# Reshaping a minibinder for a ferric uptake regulation protein

Our target is the ferric uptake regulation protein from Thiotrichales: MEHRVWSESIASALLRKHGLRVTSPRVAISMTLLEQHCHYTAQQLHAKLVPLQPALSPNTVYLTLNQLAAVGVITRFKLSGNTIFDSNTTTHDHALCRECGRLEDLQSEALDTPTSPASIKEWVLEGGTRIWSGFCPTCNESENKTA

Our starting minibinder is: DEELLDRAAELLRQGRITFAEAAMLYMAIENGEVDEELERVIKEGSKEKIREYLREHYYARRLQ

This is the structural model for those sequences.
């Protein structure tokens, strides 16, 4: 099955719909976002793509991800001083493993947005996420295995 | 059709379809591969029907 060529075609269509010029680096970035694992820093995504496109700059990755976030096709949030880009646009929480840094989506109750009375009424809120810290199953099992 | 593209983009912003599903819809619309069923499910905005349609017609590409 020629899923790579097909994936390039759908990534290109997404870029065109949102007004981004179709370039090889942008197609590669967008194709990575089609994968199941949806959380990247720009550095992580750049590292994943460098073997395929050695001249790709980290700034190109960061700018492309920000452009995608600005048009609403992905979201972004801060975690420990890093910007995380998330291709899941639904309202949801995250679980962060303190040991290995694994970040997973948690399904939250719909519309569990905190109400902010008068002190926020002049704001336009576009969303948010809660981050719960702990240990992923792998790291939790590793702590127990030596016992 | 730009109207269908805008509708699919709205569904993506609402979190009703995923990034990959939106990209597949954009390609289908741009390529003129929209039959009556696809147009109807996009306009209705049912994520389950959209996902099922894409699975049946575009199954080989990604989800897995």
């Amino acid at each position: 099955m020629e899923h790579r060529v097909w994936s390039e075609s759908i990534a290109s269509a997404l870029l065109r719909k949102h007004g981004l010029r179709v370039t090889s680096p942008r197609v590669a970035i967008s194709m990575t976002l089609l994968e199941q694992h949806c959380h990247y820093t720009a550095q992580q995504l750049h590292a994943k793509l460098v073997p395929l496109q050695p001249a790709l700059s980290p700034n190109t990755v960061y700018l492309t991800l920000n452009q995608l976030a600005a048009v609403g096709v992905i979201t972004r949030f801060k975690l420990s001083g890093n910007t995380i880009f998330d291709s899941n646009t639904t309202t949801h929480d995250h679980a962060l493993c303190r040991e290995c840094g694994r970040l997973e989506d948690l399904q939250s109750e719909a519309l569990d947005t905190p109400t902010s009375p008068a002190s926020i009424k002049e704001w336009v809120l576009e969303g948010g996420t809660r981050i719960w810290s702990g240990f992923c199953p792998t790291c939790n099992e590793s702590e127990n295995k030596t016992a | 059709d730009e109207e269908l593209l805008d509708r699919a983009a709205e569904l993506l912003r609402q979190g009703r379809i995923t990034f990959a599903e939106a990209a597949m819809l954009y390609m289908a619309i741009e390529n003129g591969e929209v039959d009556e069923e696809l147009e109807r499910v996009i306009k209705e905005g049912s994520k389950e029907k959209i996902r099922e349609y894409l699975r049946e017609h575009y199954y080989a590409r990604r989800l897995q």

Every structure and binding change here is a computer's prediction, not a laboratory observation.

## The binder's first two helices

We begin with Leu12→Gln/Ala20→Leu. The binder's Leu12 rests on the target's Val73 and makes a backbone hydrogen bond to its Thr89, while Ala20 just grazes the target's Leu34. The pair is predicted to impair binding. No reliable complex emerges, so we cannot tell which swap is responsible.

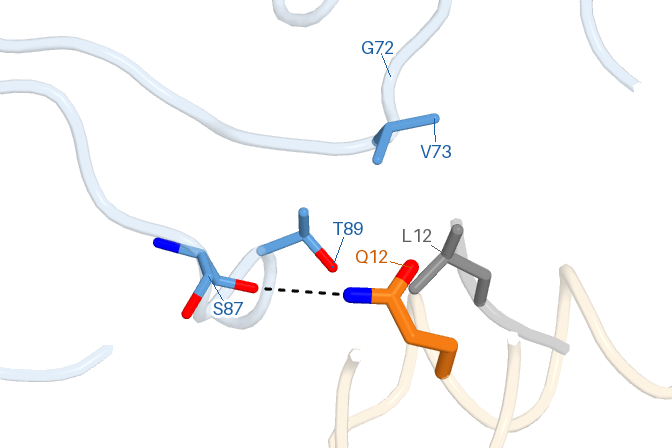
Leu12→Gln, with the old side chain gray, the new one orange, and the target's Gly72, Val73, Ser87 and Thr89 blue. Each close-up shows one of several predicted models, with close polar atoms joined by dashes; the text follows the consensus of the predictions, so the two can differ.

Round two tries Ala20→Leu/Met24→Ile, both in helix 2. Ala20 has that faint touch on the target's Leu34, and Met24 lies against the target's Trp6 and Ile10. Predicted affinity falls, again without a dependable structure. Leu20 is common to both rounds, but it has not been tested alone.

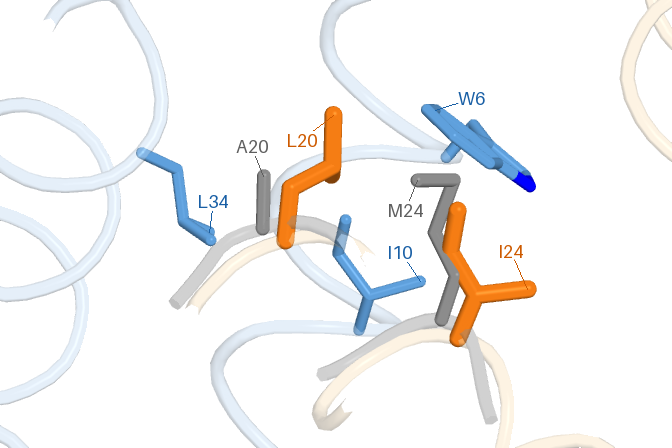
Ala20→Leu/Met24→Ile beside the target's Trp6, Ile10 and Leu34.

Now take Met24→Ile by itself, at that same contact with the target's Trp6 and Ile10. It underperforms in silico, and its placement is uncertain. Perhaps, among these neighbors, a branched isoleucine cannot settle where a flexible methionine can.

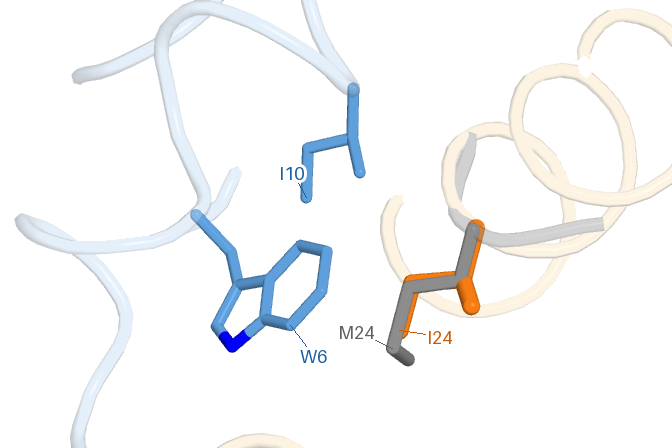
Met24→Ile near the target's Trp6 and Ile10.

Round four is Leu5→Met/Phe19→Leu. Leu5 leans on the target's Lys17, and Phe19 sits among the target's Leu14, Leu33, Leu34, Val73 and Ile74. Predicted affinity rises, and this becomes the parent sequence, the best so far, on which we build. Met5 keeps the Lys17 contact. Leu19 holds the same hydrophobic cluster except for Ile74, while the binder's Ala23 lets go of the target's Leu14. A smaller side chain may seat more comfortably here, though we cannot divide the credit between the swaps.

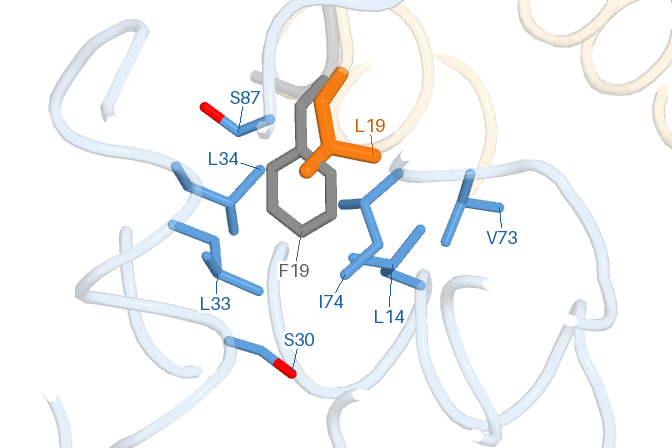
Phe19→Leu among the target's Leu14, Ser30, Leu33, Leu34, Val73, Ile74 and Ser87.

Next comes Leu12→Arg/Arg62→Tyr. Leu12 touches the target's Val73; Arg62, in helix 4, hydrogen-bonds to the target's His3 and lies on its Trp6. By the model, the variant is less likely to bind. Yet Arg12 forms hydrogen bonds with the target's Val73, Ser87 and Thr89, and Tyr62 meets its Trp6, Ser7 and Ile10. Meanwhile the His3 bond disappears, and the binder's Tyr26 and Glu30 stop packing against the target's His18 and Ala13, respectively. The new contacts may not pay for that rearrangement.

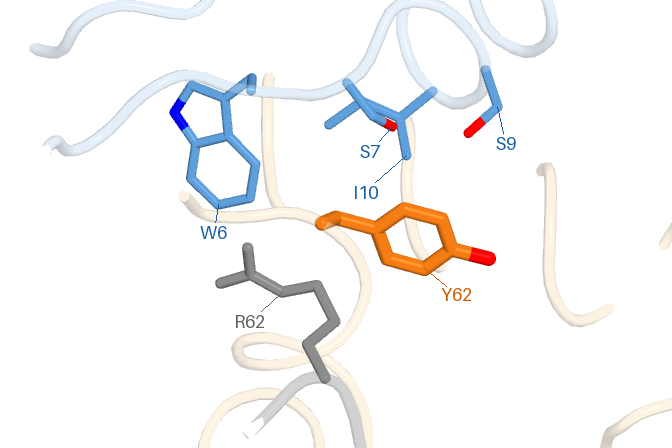
Arg62→Tyr by the target's Trp6, Ser7, Ser9 and Ile10, with the old binder superimposed on the new pose.

In round six we have Asp6→Leu/Leu12→Glu. Asp6 forms a salt bridge with the target's Lys17, and Leu12 covers the target's Val73. Predicted affinity falls sharply, and the model finds no convincing arrangement. Breaking a charge pair and putting a carboxylate beside a valine could each be costly.

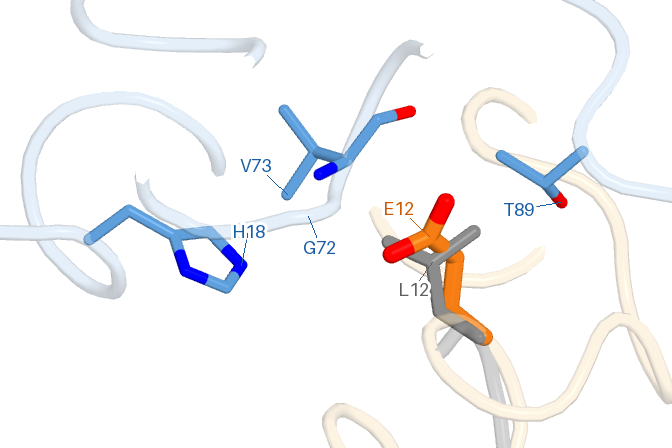
Leu12→Glu near the target's His18, Gly72, Val73 and Thr89, with the variant overlaid on the earlier pose.

## In and around the hydrophobic cluster

Round seven tests Ala20→Leu alone, where the alanine scarcely reaches the target's Leu34. The swap is predicted to improve binding and joins the parent sequence. Leu20 now rests properly against Leu34, plausibly burying more nonpolar surface. Why not earlier? It had other swaps for company then, and its neighbor was Phe19. Either difference could matter.

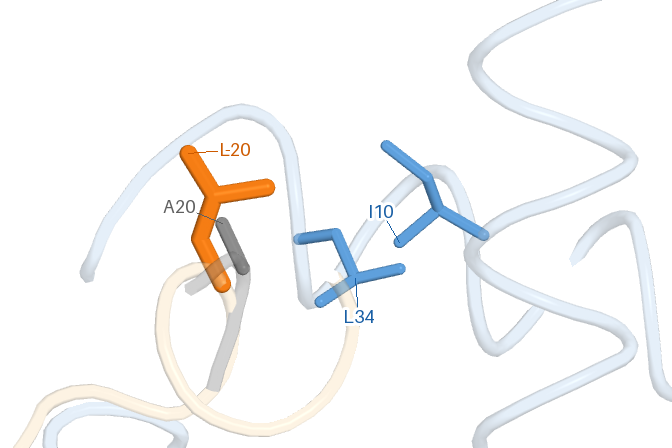
Ala20→Leu beside the target's Ile10 and Leu34.

Then we try Leu19→Phe/Glu48→Tyr. Leu19 nestles against the target's Leu14, Leu34 and Val73, whereas Glu48, in helix 4, has no lasting contact with the target. This variant badly underperforms in silico and yields no trustworthy complex. The starting binder accommodates Phe19, so the ring may be crowded now that Leu20 is present, but an indirect effect of Tyr48 remains possible.

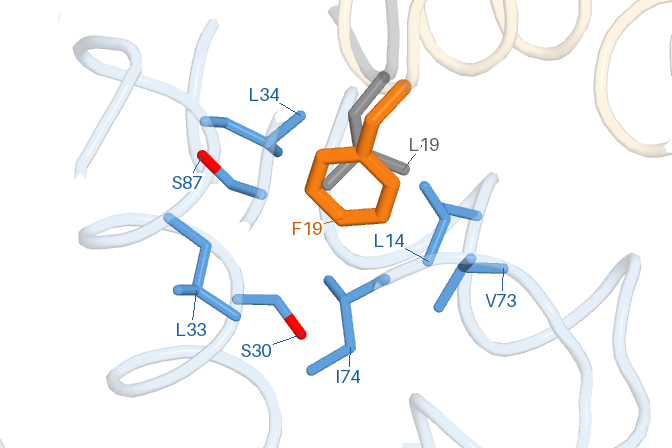
Leu19→Phe amid the target's Leu14, Ser30, Leu33, Leu34, Val73, Ile74 and Ser87.

Glu10→Arg reverses a charge in helix 1, at a residue that makes no persistent target contact. Predicted affinity is essentially unchanged, and we keep the parent sequence. Arg10 finds no partner either, which probably explains the indifference, although the binder's Tyr59 picks up the target's Trp6.

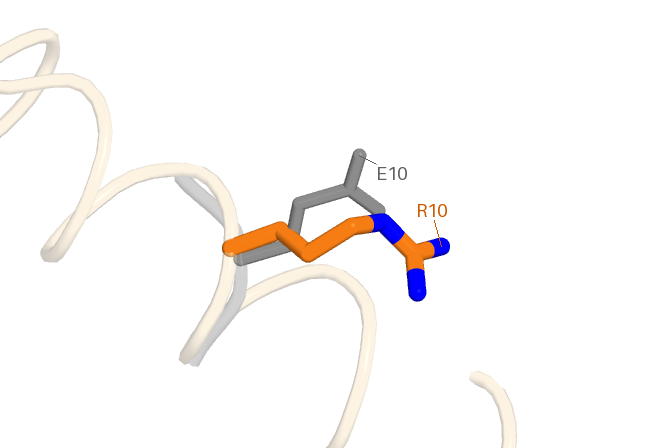
Glu10→Arg, with no target residue near enough to draw.

Round ten combines Leu19→Tyr/Ala23→Met. Leu19 occupies the cluster of the target's Leu14, Leu34 and Val73, and Ala23 sits against the target's Ile10. The combination is predicted to impair binding severely. We have no reliable structure, but two larger side chains a helical turn apart could overfill the interface, and tyrosine brings a hydroxyl into oily surroundings.

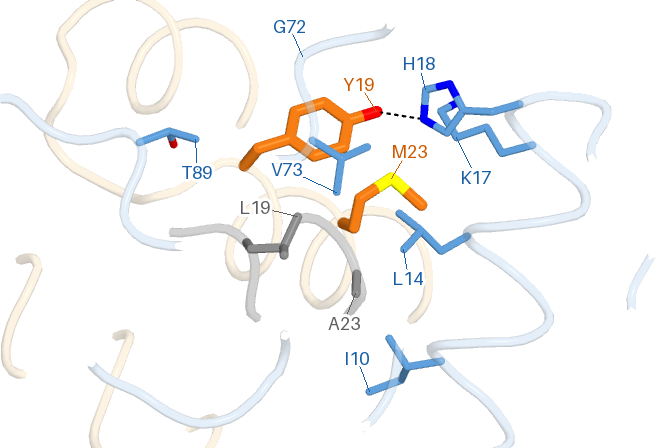
Leu19→Tyr/Ala23→Met with the target's Ile10, Leu14, Lys17, His18, Gly72, Val73 and Thr89.

## The binder's loop and the Arg16 edge

Consider Ile17→Arg/Glu30→Lys. Ile17, in the loop before helix 2, only brushes the target's Thr89. Glu30 lies on the target's Ala13 and forms a salt bridge with its Arg16. The model makes this variant far less likely to bind and cannot place it with confidence. Lys30 would turn attraction to Arg16 into repulsion, though Arg17 may contribute too.

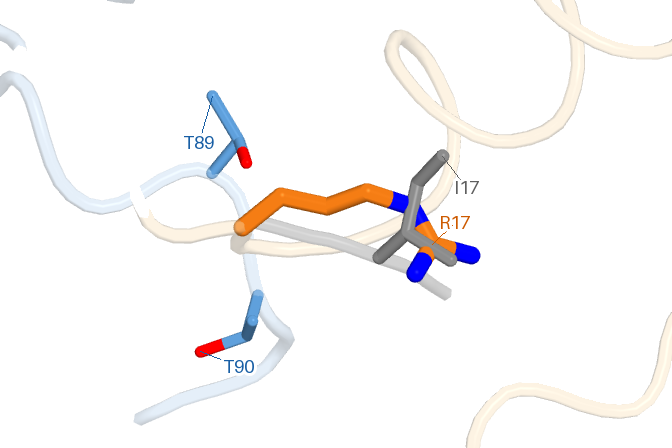
Ile17→Arg near the target's Thr89 and Thr90, with the variant set onto the earlier pose.

Glu30→Leu changes just that partner of the target's Ala13 and Arg16. Predicted affinity falls. Leu30 still touches Ala13, but the salt bridge is gone, which suggests that the negative charge is what makes glutamate valuable here.

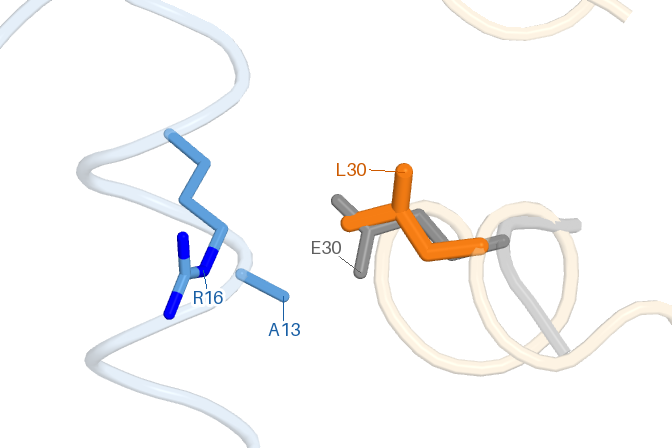
Glu30→Leu facing the target's Ala13 and Arg16.

## Along helix 2

Round thirteen brings Leu19→Gln/Glu48→Met. Once more, Leu19 contacts the target's Leu14, Leu34 and Val73, while Glu48 holds nothing steadily. We see a steep drop in predicted affinity, with no credible docking. Burying a polar amide among hydrocarbons is the likelier problem, although the swaps are not separated.

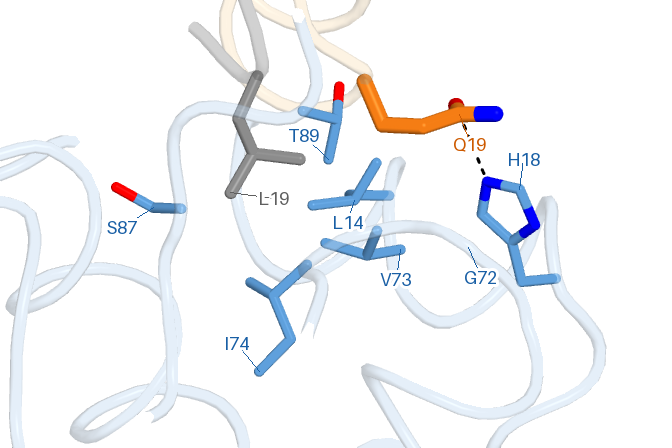
Leu19→Gln with the target's Leu14, His18, Gly72, Val73, Ile74, Ser87 and Thr89.

Now for Met24→Ile/Met27→Ala. Both methionines lie on the target's Trp6 and Ile10, and Met27 also reaches its Ser9. The variant outperforms the parent sequence in silico, so both swaps carry forward. Ile24 retains Trp6 and Ile10, while Ala27 touches only Ile10. Remember that Ile24 alone was unfavorable in round three. Trimming residue 27 may make room for it, but Met5, Leu19 and Leu20 have also arrived since, so that remains a hypothesis.

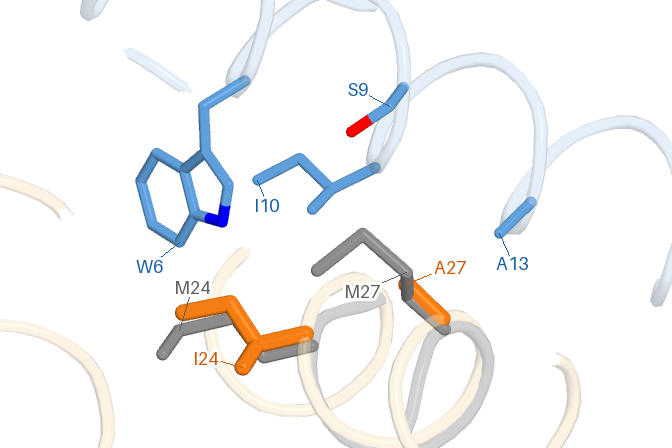
Met24→Ile/Met27→Ala against the target's Trp6, Ser9, Ile10 and Ala13.

Round fifteen pairs Met5→Glu/Ala23→Leu. Met5 rests along the target's Lys17, and Ala23 now touches the target's Ile10 and Leu34. Binding is predicted to be greatly impaired, and no dependable complex results. Glutamate might seem a natural partner for lysine, but it gives up nonpolar surface. Leu23, like Met23 before it, may simply be too large.

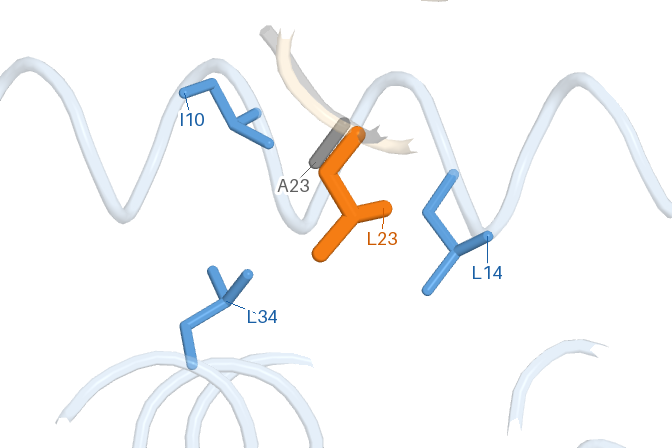
Ala23→Leu near the target's Ile10, Leu14 and Leu34.

With Tyr26→Leu, we replace a residue that spans the target's Ala13, Leu14, Lys17 and His18 and hydrogen-bonds to that histidine. Predicted affinity plunges. Leu26 keeps only Leu14 and Lys17. Further away, the binder's Leu12, Ile17 and Leu19 lose contacts with the target's Thr89, while its Ala9 gains the target's Lys17 and Leu19 gains the target's Leu33. The ring and hydroxyl therefore seem to help position the whole binder.

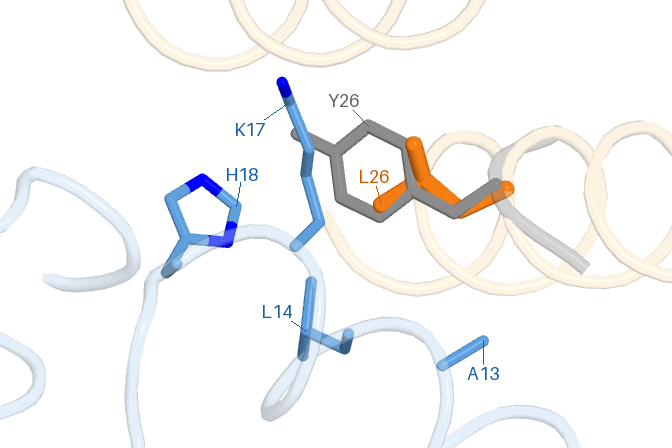
Tyr26→Leu beside the target's Ala13, Leu14, Lys17 and His18.

Round seventeen is Leu12→Pro/Leu19→Arg. Both leucines touch the target's Thr89; Leu19 also bonds to it through the backbone and contacts the target's Leu14, Leu34 and Val73. By the model, this variant is much less likely to bind, and its position is unresolved. Proline could disrupt helix 1, and arginine would push a charge into the hydrophobic cluster.

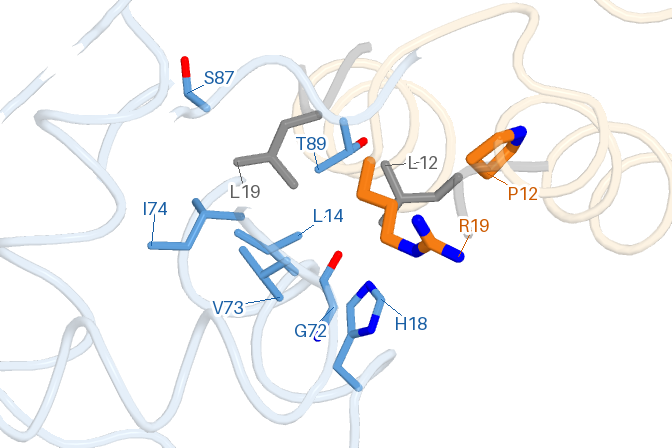
Leu12→Pro/Leu19→Arg with the target's Leu14, His18, Gly72, Val73, Ile74, Ser87 and Thr89.

## The assembled interface

The best design overall comes from round fourteen and carries Leu5→Met/Phe19→Leu/Ala20→Leu/Met24→Ile/Met27→Ala. Its interface is modelled with confidence, and it far outperforms the starting binder in silico.

Here is its sequence: DEELMDRAAELLRQGRITLLEAAILYAAIENGEVDEELERVIKEGSKEKIREYLREHYYARRLQ

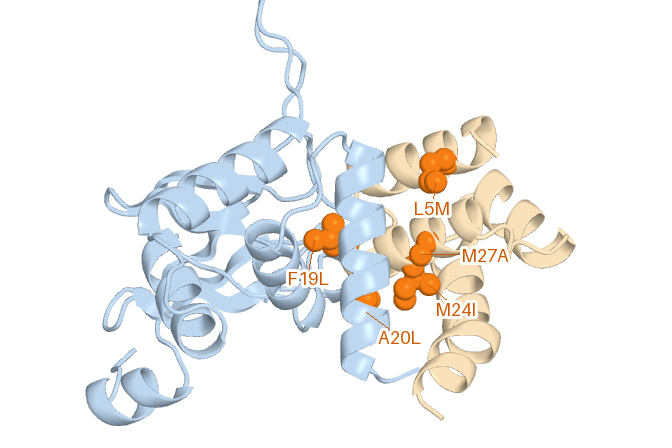
The whole final complex, with the target pale blue, the binder pale orange, and side chains that differ from the start as orange spheres.

So what does this target want? The predictions favor a closely fitted nonpolar face on the binder's helix 2. Leucine at 19 suits the target's Leu14, Leu34 and Val73, and leucine at 20 adds to the cover on Leu34. Alanine at 23 and the combination of Ile24 with Ala27 fit the target's Ile10, with Ile24 also reaching its Trp6.

Around that face, they favor specific partners: Tyr26 for the target's His18, Glu30 for its Arg16, and Asp6 with a nonpolar residue 5 for its Lys17. The binder's Leu12 and loop lie along the target's Thr89 to Thr91, with the loop making backbone hydrogen bonds.

The clearest warnings, from single swaps, are against giving up Tyr26's ring and hydroxyl or Glu30's charge. Paired swaps also argue, less directly, against polar residues or proline at 12, polar or aromatic residues at 19, and bulk at 23. Above all, the predictions favor choosing side chains together, because a swap that disappoints among one set of neighbors can belong in the best design among another.